Student: The target is an acyl transferase from Nocardia.

Target sequence: MAPPVIQSPVPPIIQSPVPPVSPPTTSPATGYPPSGTTFSGENMTAGQITDLQQAVDNGHQPWRLDRVSVAKSFLQGRFGWTDVQTEFGPPTVLFVTNKDGGKLSVHLVQPATQGDNGIWEVASGTWN

Starting minibinder: DEFEFDEEEIERELRELVEDALDDMKDKGLFKFDDDDEDNEEGRRIFNIIVRFARRNLRKKNGGKDLSEKTDRKIYRIVKKIIKEYLASNR

Predicted complex (target, then binder):
């Protein structure tokens, strides 16, 4: 019995070609995307998550335990925002207003350890 | 008679750890010394993060046992002191 000759061991990690998700769309009148527009979060890999949780467990980057700090760091990196007002909504959603009146929601998850010792990650966001 | 860490021992154990955490948060833009709006809420949030972090590390040095209330109050005072000194040096 010969083994199958078809390339069956290629796992179909089905990564469908995702259509391009976002040309950046901004409203010319406000300079911000329309209300309801979503954006991706940090998209950390499993290895990055494991390494980051381990770094925090070993006494590094304690801000990763704080939802507000994680969201602020993300918004600074993604949009250059440095002076924002924040307000909690549901426990995993942070409402953010920048100094120019732009508003969005940041959705956060704990991708590794749950609870007080778990790192937070920005999973996504939604313009308001 | 309960064994407790004294304040000099707590400060010695915590100073580098707290200052390194503050340096990291400053480098990430997570607080600013020149914020004109005097956001006491942000300062309180950062203080609470650092205190929680300090307690975790002292608890590990205490064999994983819970710290006494007296030791917790000393941590609170000492972390506050270290943060004030850090802010005075870095403004």
């Amino acid at each position: 019995m010969a083994p199958p000759v078809i390339q069956s061991p290629v796992p179909p990690i089905i990564q469908s070609p995702v259509p391009p998700v976002s040309p950046p769309t901004t409203s010319p009148a406000t300079g911000y995307p329309p209300s309801g527009t979503t954006f991706s979060g940090e998209n950390m890999t499993a290895g990055q998550i494991t390494d980051l949780q381990q770094a925090v467990d070993n006494g590094h980057q304690p801000w990763r335990l704080d939802r507000v700090s994680v969201a602020k760091s993300f918004l600074q990196g993604r949009f250059g925002w440095t002076d924002v007002q924040t307000e909690f909504g549901p426990p995993t959603v942070l409402f953010v207003t920048n100094k120019d009146g732009g508003k969005l929601s940041v959705h956060l998850v704990q991708p590794a350890t749950q609870g007080d010792n778990g790192i937070w990650e920005v999973a996504s966001g939604t313009w308001n | 008679d309960e064994f407790e860490f004294d304040e000099e021992e707590i400060e010695r154990e915590l100073r580098e750890l707290v200052e390194d955490a503050l340096d990291d948060m400053k480098d990430k833009g997570l607080f600013k010394f020149d914020d004109d709006d005097e956001d006491n809420e942000e300062g309180r949030r950062i203080f609470n993060i650092i205190v929680r972090f300090a307690r975790r590390n002292l608890r590990k040095k205490n064999g994983g046992k819970d710290l006494s209330e007296k030791t917790d109050r000393k941590i609170y005072r000492i972390v506050k002191k270290i943060i004030k000194e850090y802010l005075a040096s870095n403004r």

Tutor: Every structure and every effect on binding here is a computed prediction, not a measurement.

Student: The first round is K28R+R56F. How does it stack up against the starting design?

Tutor: Ahead of it in predicted binding, so it becomes the template, the design that receives the next swap. In the binder's first helix, Arg28 rests against target Trp63, as lysine did. In the second helix, Arg56 only grazed the target, whereas Phe56 packs against target Asp57 and Asn117. Binder Arg52 also gains contact with target Asp116. The added packing may help, but neither swap can be credited separately.

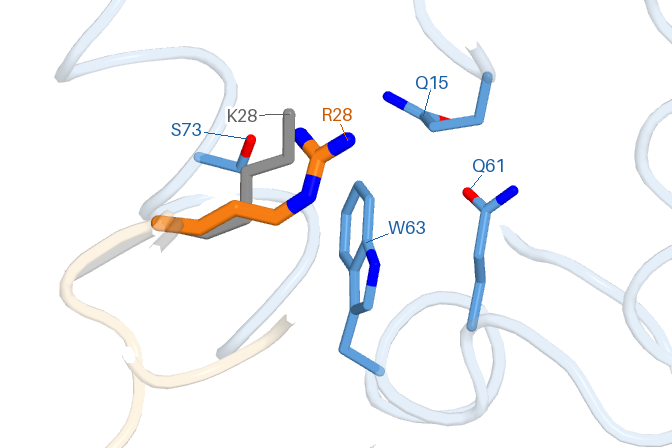
K28R near target Gln61 and Trp63, with the old binder laid onto the new pose, the old side chain gray, the new one orange and target residues blue. The close-ups each come from a single predicted structure, whose polar contacts are dashed; the text goes by what most predictions agree on, which may be fewer bonds.

Student: How would you characterise the effect of L30M?

Tutor: Unfavourable: predicted binding suffers, and the template stays. Leu30, in a binder loop, nestles among target Trp63, Ser69, Lys72 and Ser73. Methionine keeps only the tryptophan contact. Packing is also lost between binder Arg45 and target Asp66, and between binder Arg52 and target Asp116. Leucine's branched shape probably fits this spot better.

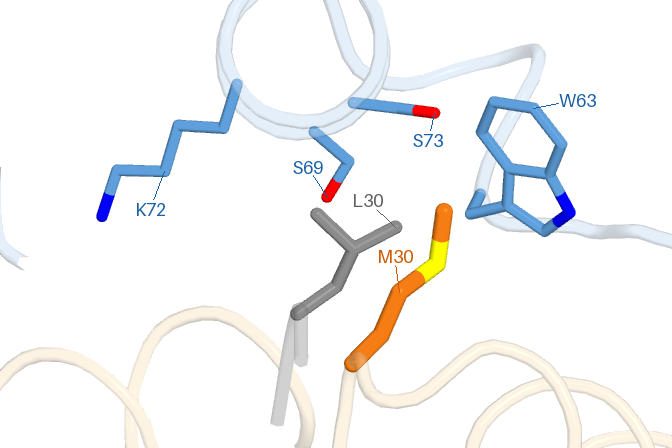
L30M beside target Trp63, Ser69, Lys72 and Ser73.

Student: Does I49M weaken or strengthen the binder's grip?

Tutor: It strengthens the predicted grip and joins the template. At this second-helix position, both isoleucine and methionine lie against target Pro62 and Asp66. A longer, more flexible side chain might settle more comfortably there, but the unchanged partners don't explain the gain.

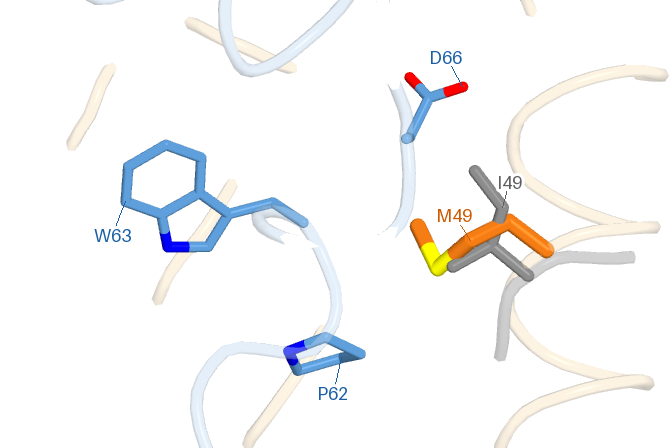
I49M with target Pro62, Trp63 and Asp66.

Student: Does L17E reduce affinity for the target?

Tutor: Yes, predicted affinity falls sharply, so Leu17 stays. This leucine in the binder's first helix covers target Gly59, and with glutamate the binder cannot be placed reliably. Glycine offers no side chain to pair with a charge, so burying a carboxylate against it is probably costly.

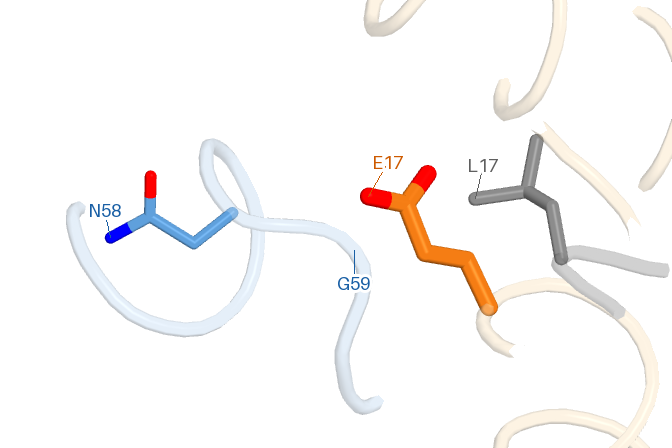
L17E near target Asn58 and Gly59.

Student: Is F53H+D66A better, worse or a tie?

Tutor: A predicted tie, and neither swap is kept. In the binder's second helix, Phe53 touches target Gly59, His60 and Pro62; histidine trades the His60 contact for target Val56. Binder Leu17 also loses its contact with target Gly59. The binder's own position 66 lies in a loop and has no steady partner as either aspartate or alanine. The gains and losses may simply balance.

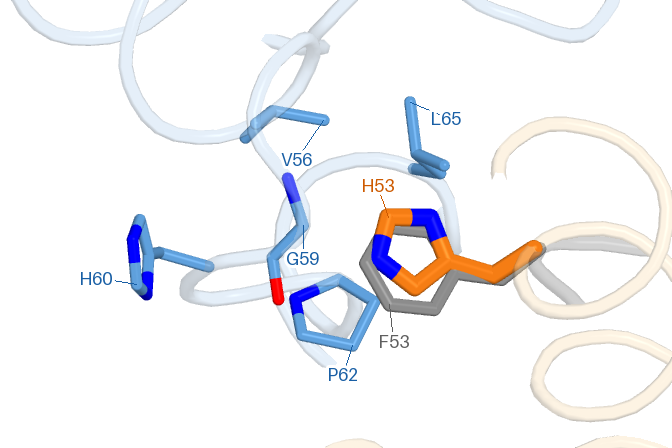
F53H among target Val56, Gly59, His60, Pro62 and Leu65.

Student: Does E42R strengthen or weaken the complex?

Tutor: It greatly weakens the modelled complex and is dropped. Glu42, in the binder's second helix, forms a salt bridge with target Lys72. With arginine, no dependable binding arrangement emerges. A plausible reason is that it brings a bulky positive group up to another positive charge.

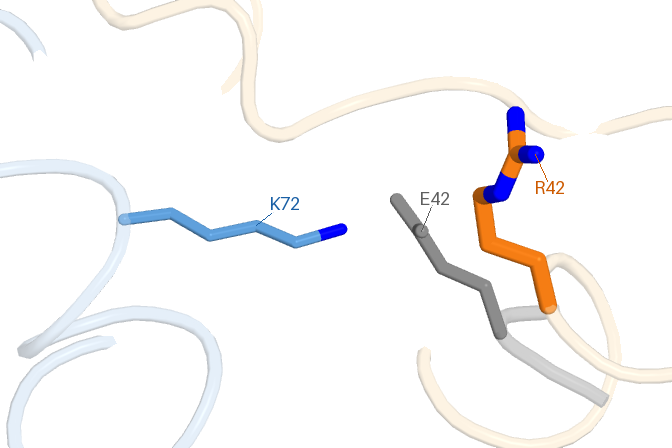
E42R beside target Lys72.

Student: How does E42V compare with the template?

Tutor: Far behind it in predicted binding, so glutamate remains. The binder's placement again becomes uncertain. Valine cannot form the bridge to target Lys72, but it is uncharged, so repulsion cannot be the explanation here. Its nonpolar, beta-branched side chain may suit neither the nearby lysine nor the helix.

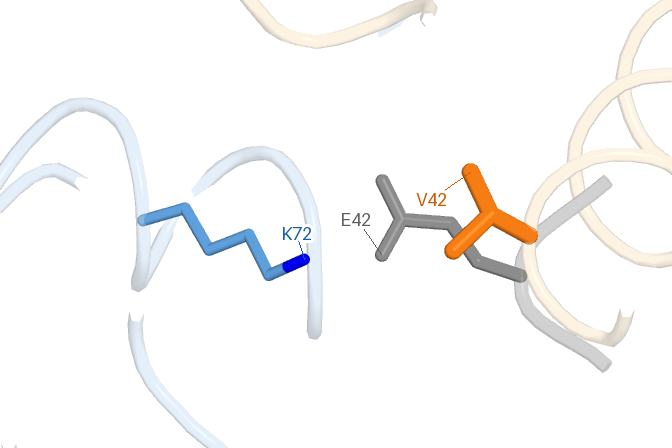
E42V beside target Lys72.

Student: What is the effect of A21M on binding?

Tutor: Strongly unfavourable in the prediction, and it is discarded. Ala21, in the binder's first helix, sits against target Pro62, while the methionine variant has no convincing docked position. When a side chain as short as alanine's already reaches the target, there is probably little room for more.

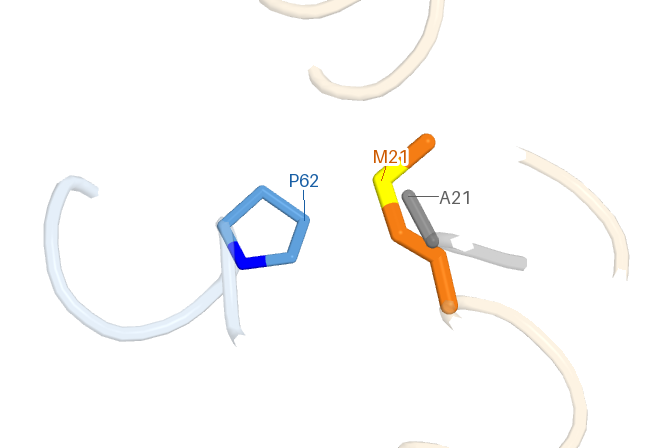
A21M next to target Pro62.

Student: Does R28Y+R45S loosen or tighten the grip?

Tutor: It loosens the predicted grip severely, so both arginines stay. In the template, binder Arg28 leans on target Trp63, while binder Arg45 lies along target Asp66 and Val68 and makes a salt bridge to that aspartate. The variant's pose is too uncertain to read. Serine lacks arginine's reach and charge, which could matter, but the tyrosine may share the blame.

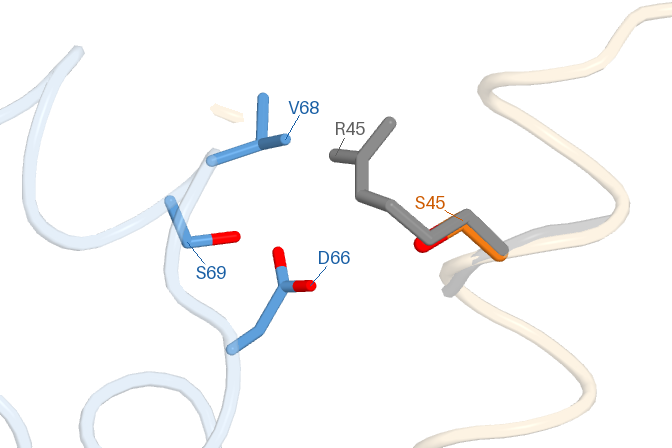
R45S near target Asp66, Val68 and Ser69, with the variant laid onto the earlier design's pose.

Student: Does L17F+F56Y lower affinity?

Tutor: Yes, computed affinity drops a long way, and the template is unchanged. Binder Phe17 meets target Gly59 as leucine did. Binder Tyr56 keeps the contact with target Asn117 and adds a hydrogen bond to target Asp57, and binder Met49 now reaches target Trp63. These contacts don't account for the loss, which shows that an extra hydrogen bond is no guarantee of a better design.

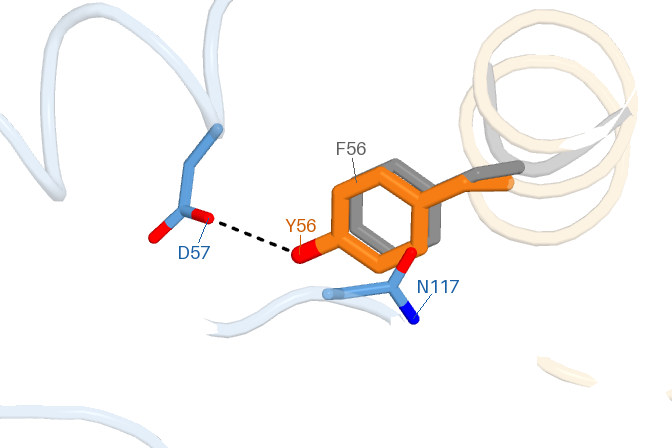
F56Y with target Asp57 and Asn117.

Student: Which tag fits E42N: better, worse or tie?

Tutor: Tie, by prediction, so the template keeps Glu42. Asparagine gives up the salt bridge and only brushes target Lys72, while binder Phe53 picks up target Leu65. The bridge itself therefore seems dispensable. Taken with arginine and valine, this suggests that the position accepts an acidic or neutral polar side chain more readily than a positive or greasy one.

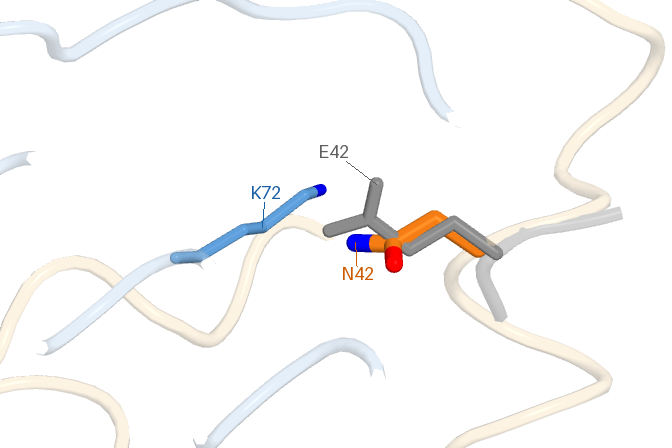
E42N beside target Lys72.

Student: Does F53H+N57M make the complex stronger or weaker?

Tutor: Stronger, as modelled, and both swaps enter the template. Binder His53 keeps the ring's contacts with target Gly59 and Pro62, leaves target His60, touches target Leu65 and hydrogen-bonds to the backbone of target Val56. One helical turn along, binder Asn57 only skimmed the surface, whereas Met57 lies across target Asn58 and Gly59. Binder Met49 also gains target Trp63. Since F53H tied when paired with D66A, methionine is a tempting explanation, but the two new residues may depend on each other.

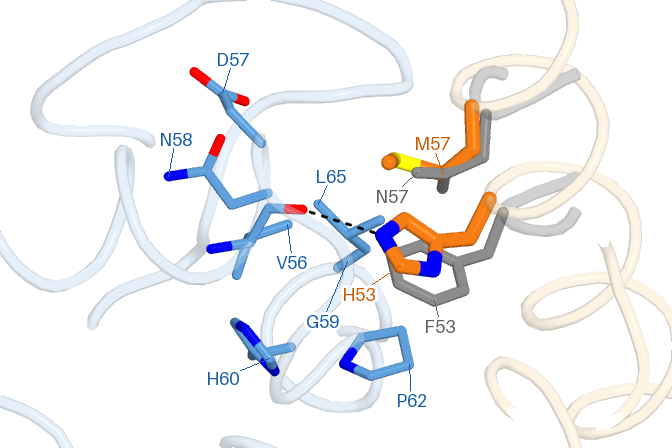
F53H+N57M along target Val56, Asn58, Gly59, His60, Pro62 and Leu65.

Student: Where does G29N+R45Q stand against the template?

Tutor: Far behind in predicted binding, and it is set aside. Gly29, in a binder loop, had no stable contact, and asparagine scarcely reaches target Gln76 and Thr82. Binder Gln45 loses the salt bridge and packing with target Asp66, leaving a faint touch on target Val68. Both rounds that replace binder Arg45 fare badly, which suggests it matters, though each includes another swap. Here the loop may also miss glycine's flexibility.

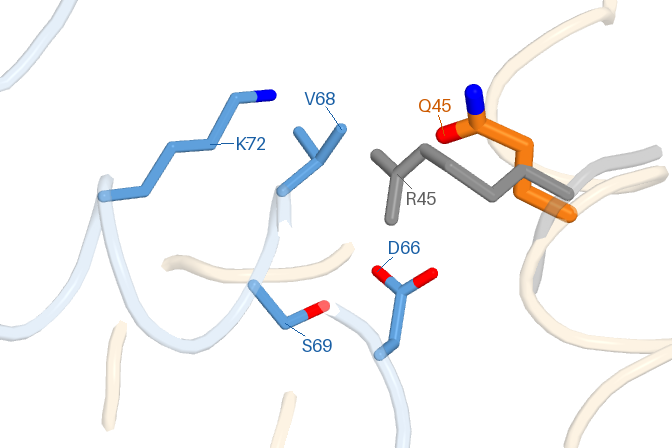
R45Q with target Asp66, Val68, Ser69 and Lys72.

Student: How would you describe the effect of L17I+L30F?

Tutor: Very unfavourable: expected binding suffers heavily, and both leucines stay. Binder Ile17 still meets target Gly59. Binder Phe30 holds on to target Trp63 and Ser73 but loses target Ser69 and Lys72. A flat ring may fit poorly where leucine sat, although a cost from the isoleucine can't be excluded.

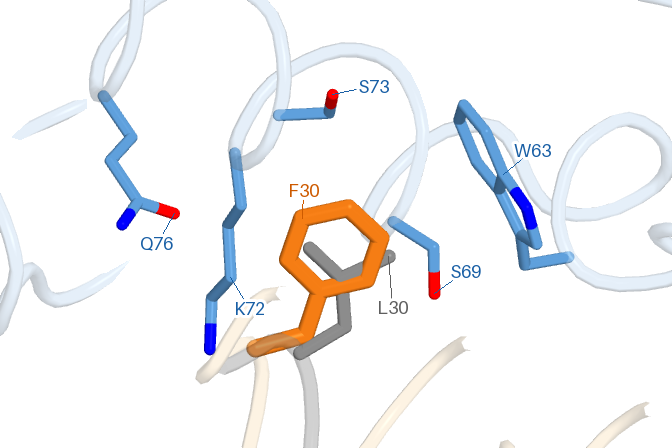
L30F among target Trp63, Ser69, Lys72, Ser73 and Gln76.

Student: Does R28N+M57S weaken or strengthen the grip?

Tutor: It weakens the predicted grip greatly and is not carried forward. In the current template, binder Arg28 both rests on target Trp63 and hydrogen-bonds to target Gln61, while binder Met57 covers target Asn58 and Gly59. The variant gives no trustworthy pose. Both replacements are shorter and may fail to reach those partners, but their effects can't be separated.

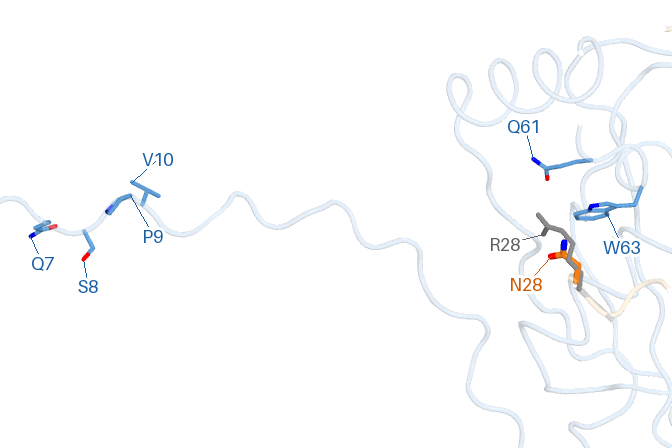
R28N with target Gln61, Trp63 and the stretch from Gln7 to Val10.

Student: Does K32S reduce affinity?

Tutor: No, predicted affinity seems steady, and the template stays as it is. Lys32, in a binder loop, makes only glancing contact with target Thr82 and Asp83, and serine makes no lasting contact. This position probably contributes little to the interface.

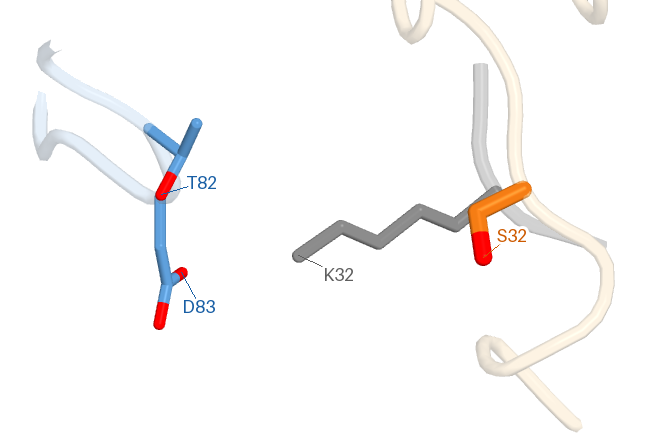
K32S near target Thr82 and Asp83.

Student: Better, worse or tie for L30Y+F56L?

Tutor: Much worse in the prediction, so neither swap is adopted. The template's Leu30 fits among target Trp63, Ser69, Lys72 and Ser73, and its Phe56 lies against target Asp57 and Asn117. The variant cannot be positioned with confidence. Tyrosine may be too bulky for the first site, in keeping with the phenylalanine round, and leucine may cover the second less well.

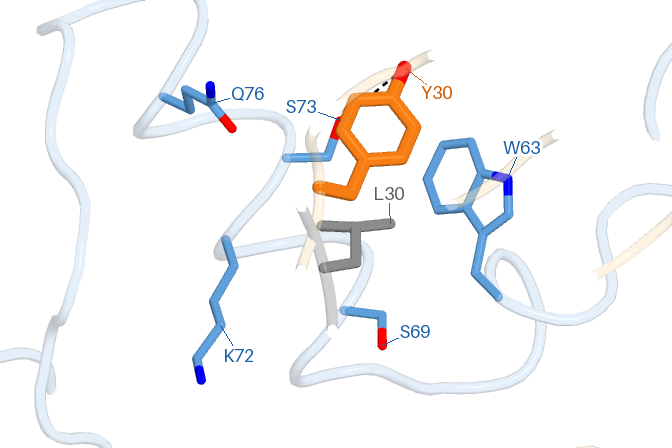
L30Y among target Trp63, Ser69, Lys72, Ser73 and Gln76.

Student: Which design comes out best overall?

Tutor: The one carrying K28R+I49M+F53H+R56F+N57M. Its predicted binding is far better than the starting design's, and its interface is modelled with confidence.

Final sequence: DEFEFDEEEIERELRELVEDALDDMKDRGLFKFDDDDEDNEEGRRIFNMIVRHARFMLRKKNGGKDLSEKTDRKIYRIVKKIIKEYLASNR

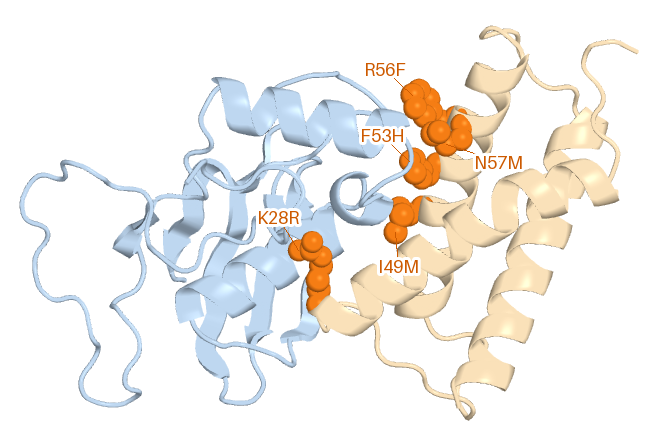
The whole final complex, with the target pale blue, the binder pale orange and side chains that differ from the start as orange spheres.

Student: So what does this target want from a binder?

Tutor: The predictions favour close packing around target Gly59, Pro62 and Trp63. The binder's first helix supplies Leu17 for the glycine and a small Ala21 for the proline. Binder Met25 and Arg28 pack against the tryptophan, binder Asp24 hydrogen-bonds to it, and Leu30 fits beside it from the binder's loop.

On the binder's second helix, they favour a flexible, nonpolar Met49, along with the combination of a hydrogen-bonding His53, an aromatic Phe56 and a long Met57. Around these, binder Arg45 pairs with target Asp66, binder Arg52 touches target Asp116, and binder Lys60 hydrogen-bonds to the backbone of target Asp57. Facing target Lys72, binder position 42 does about equally well with glutamate or asparagine.

In the binder, the predictions argue against glutamate at 17, bulk at 21, methionine at 30, and arginine or valine at 42. Aromatic rings at 30 and shorter side chains at 28, 45, 56 and 57 also look risky, though that evidence comes only from paired swaps.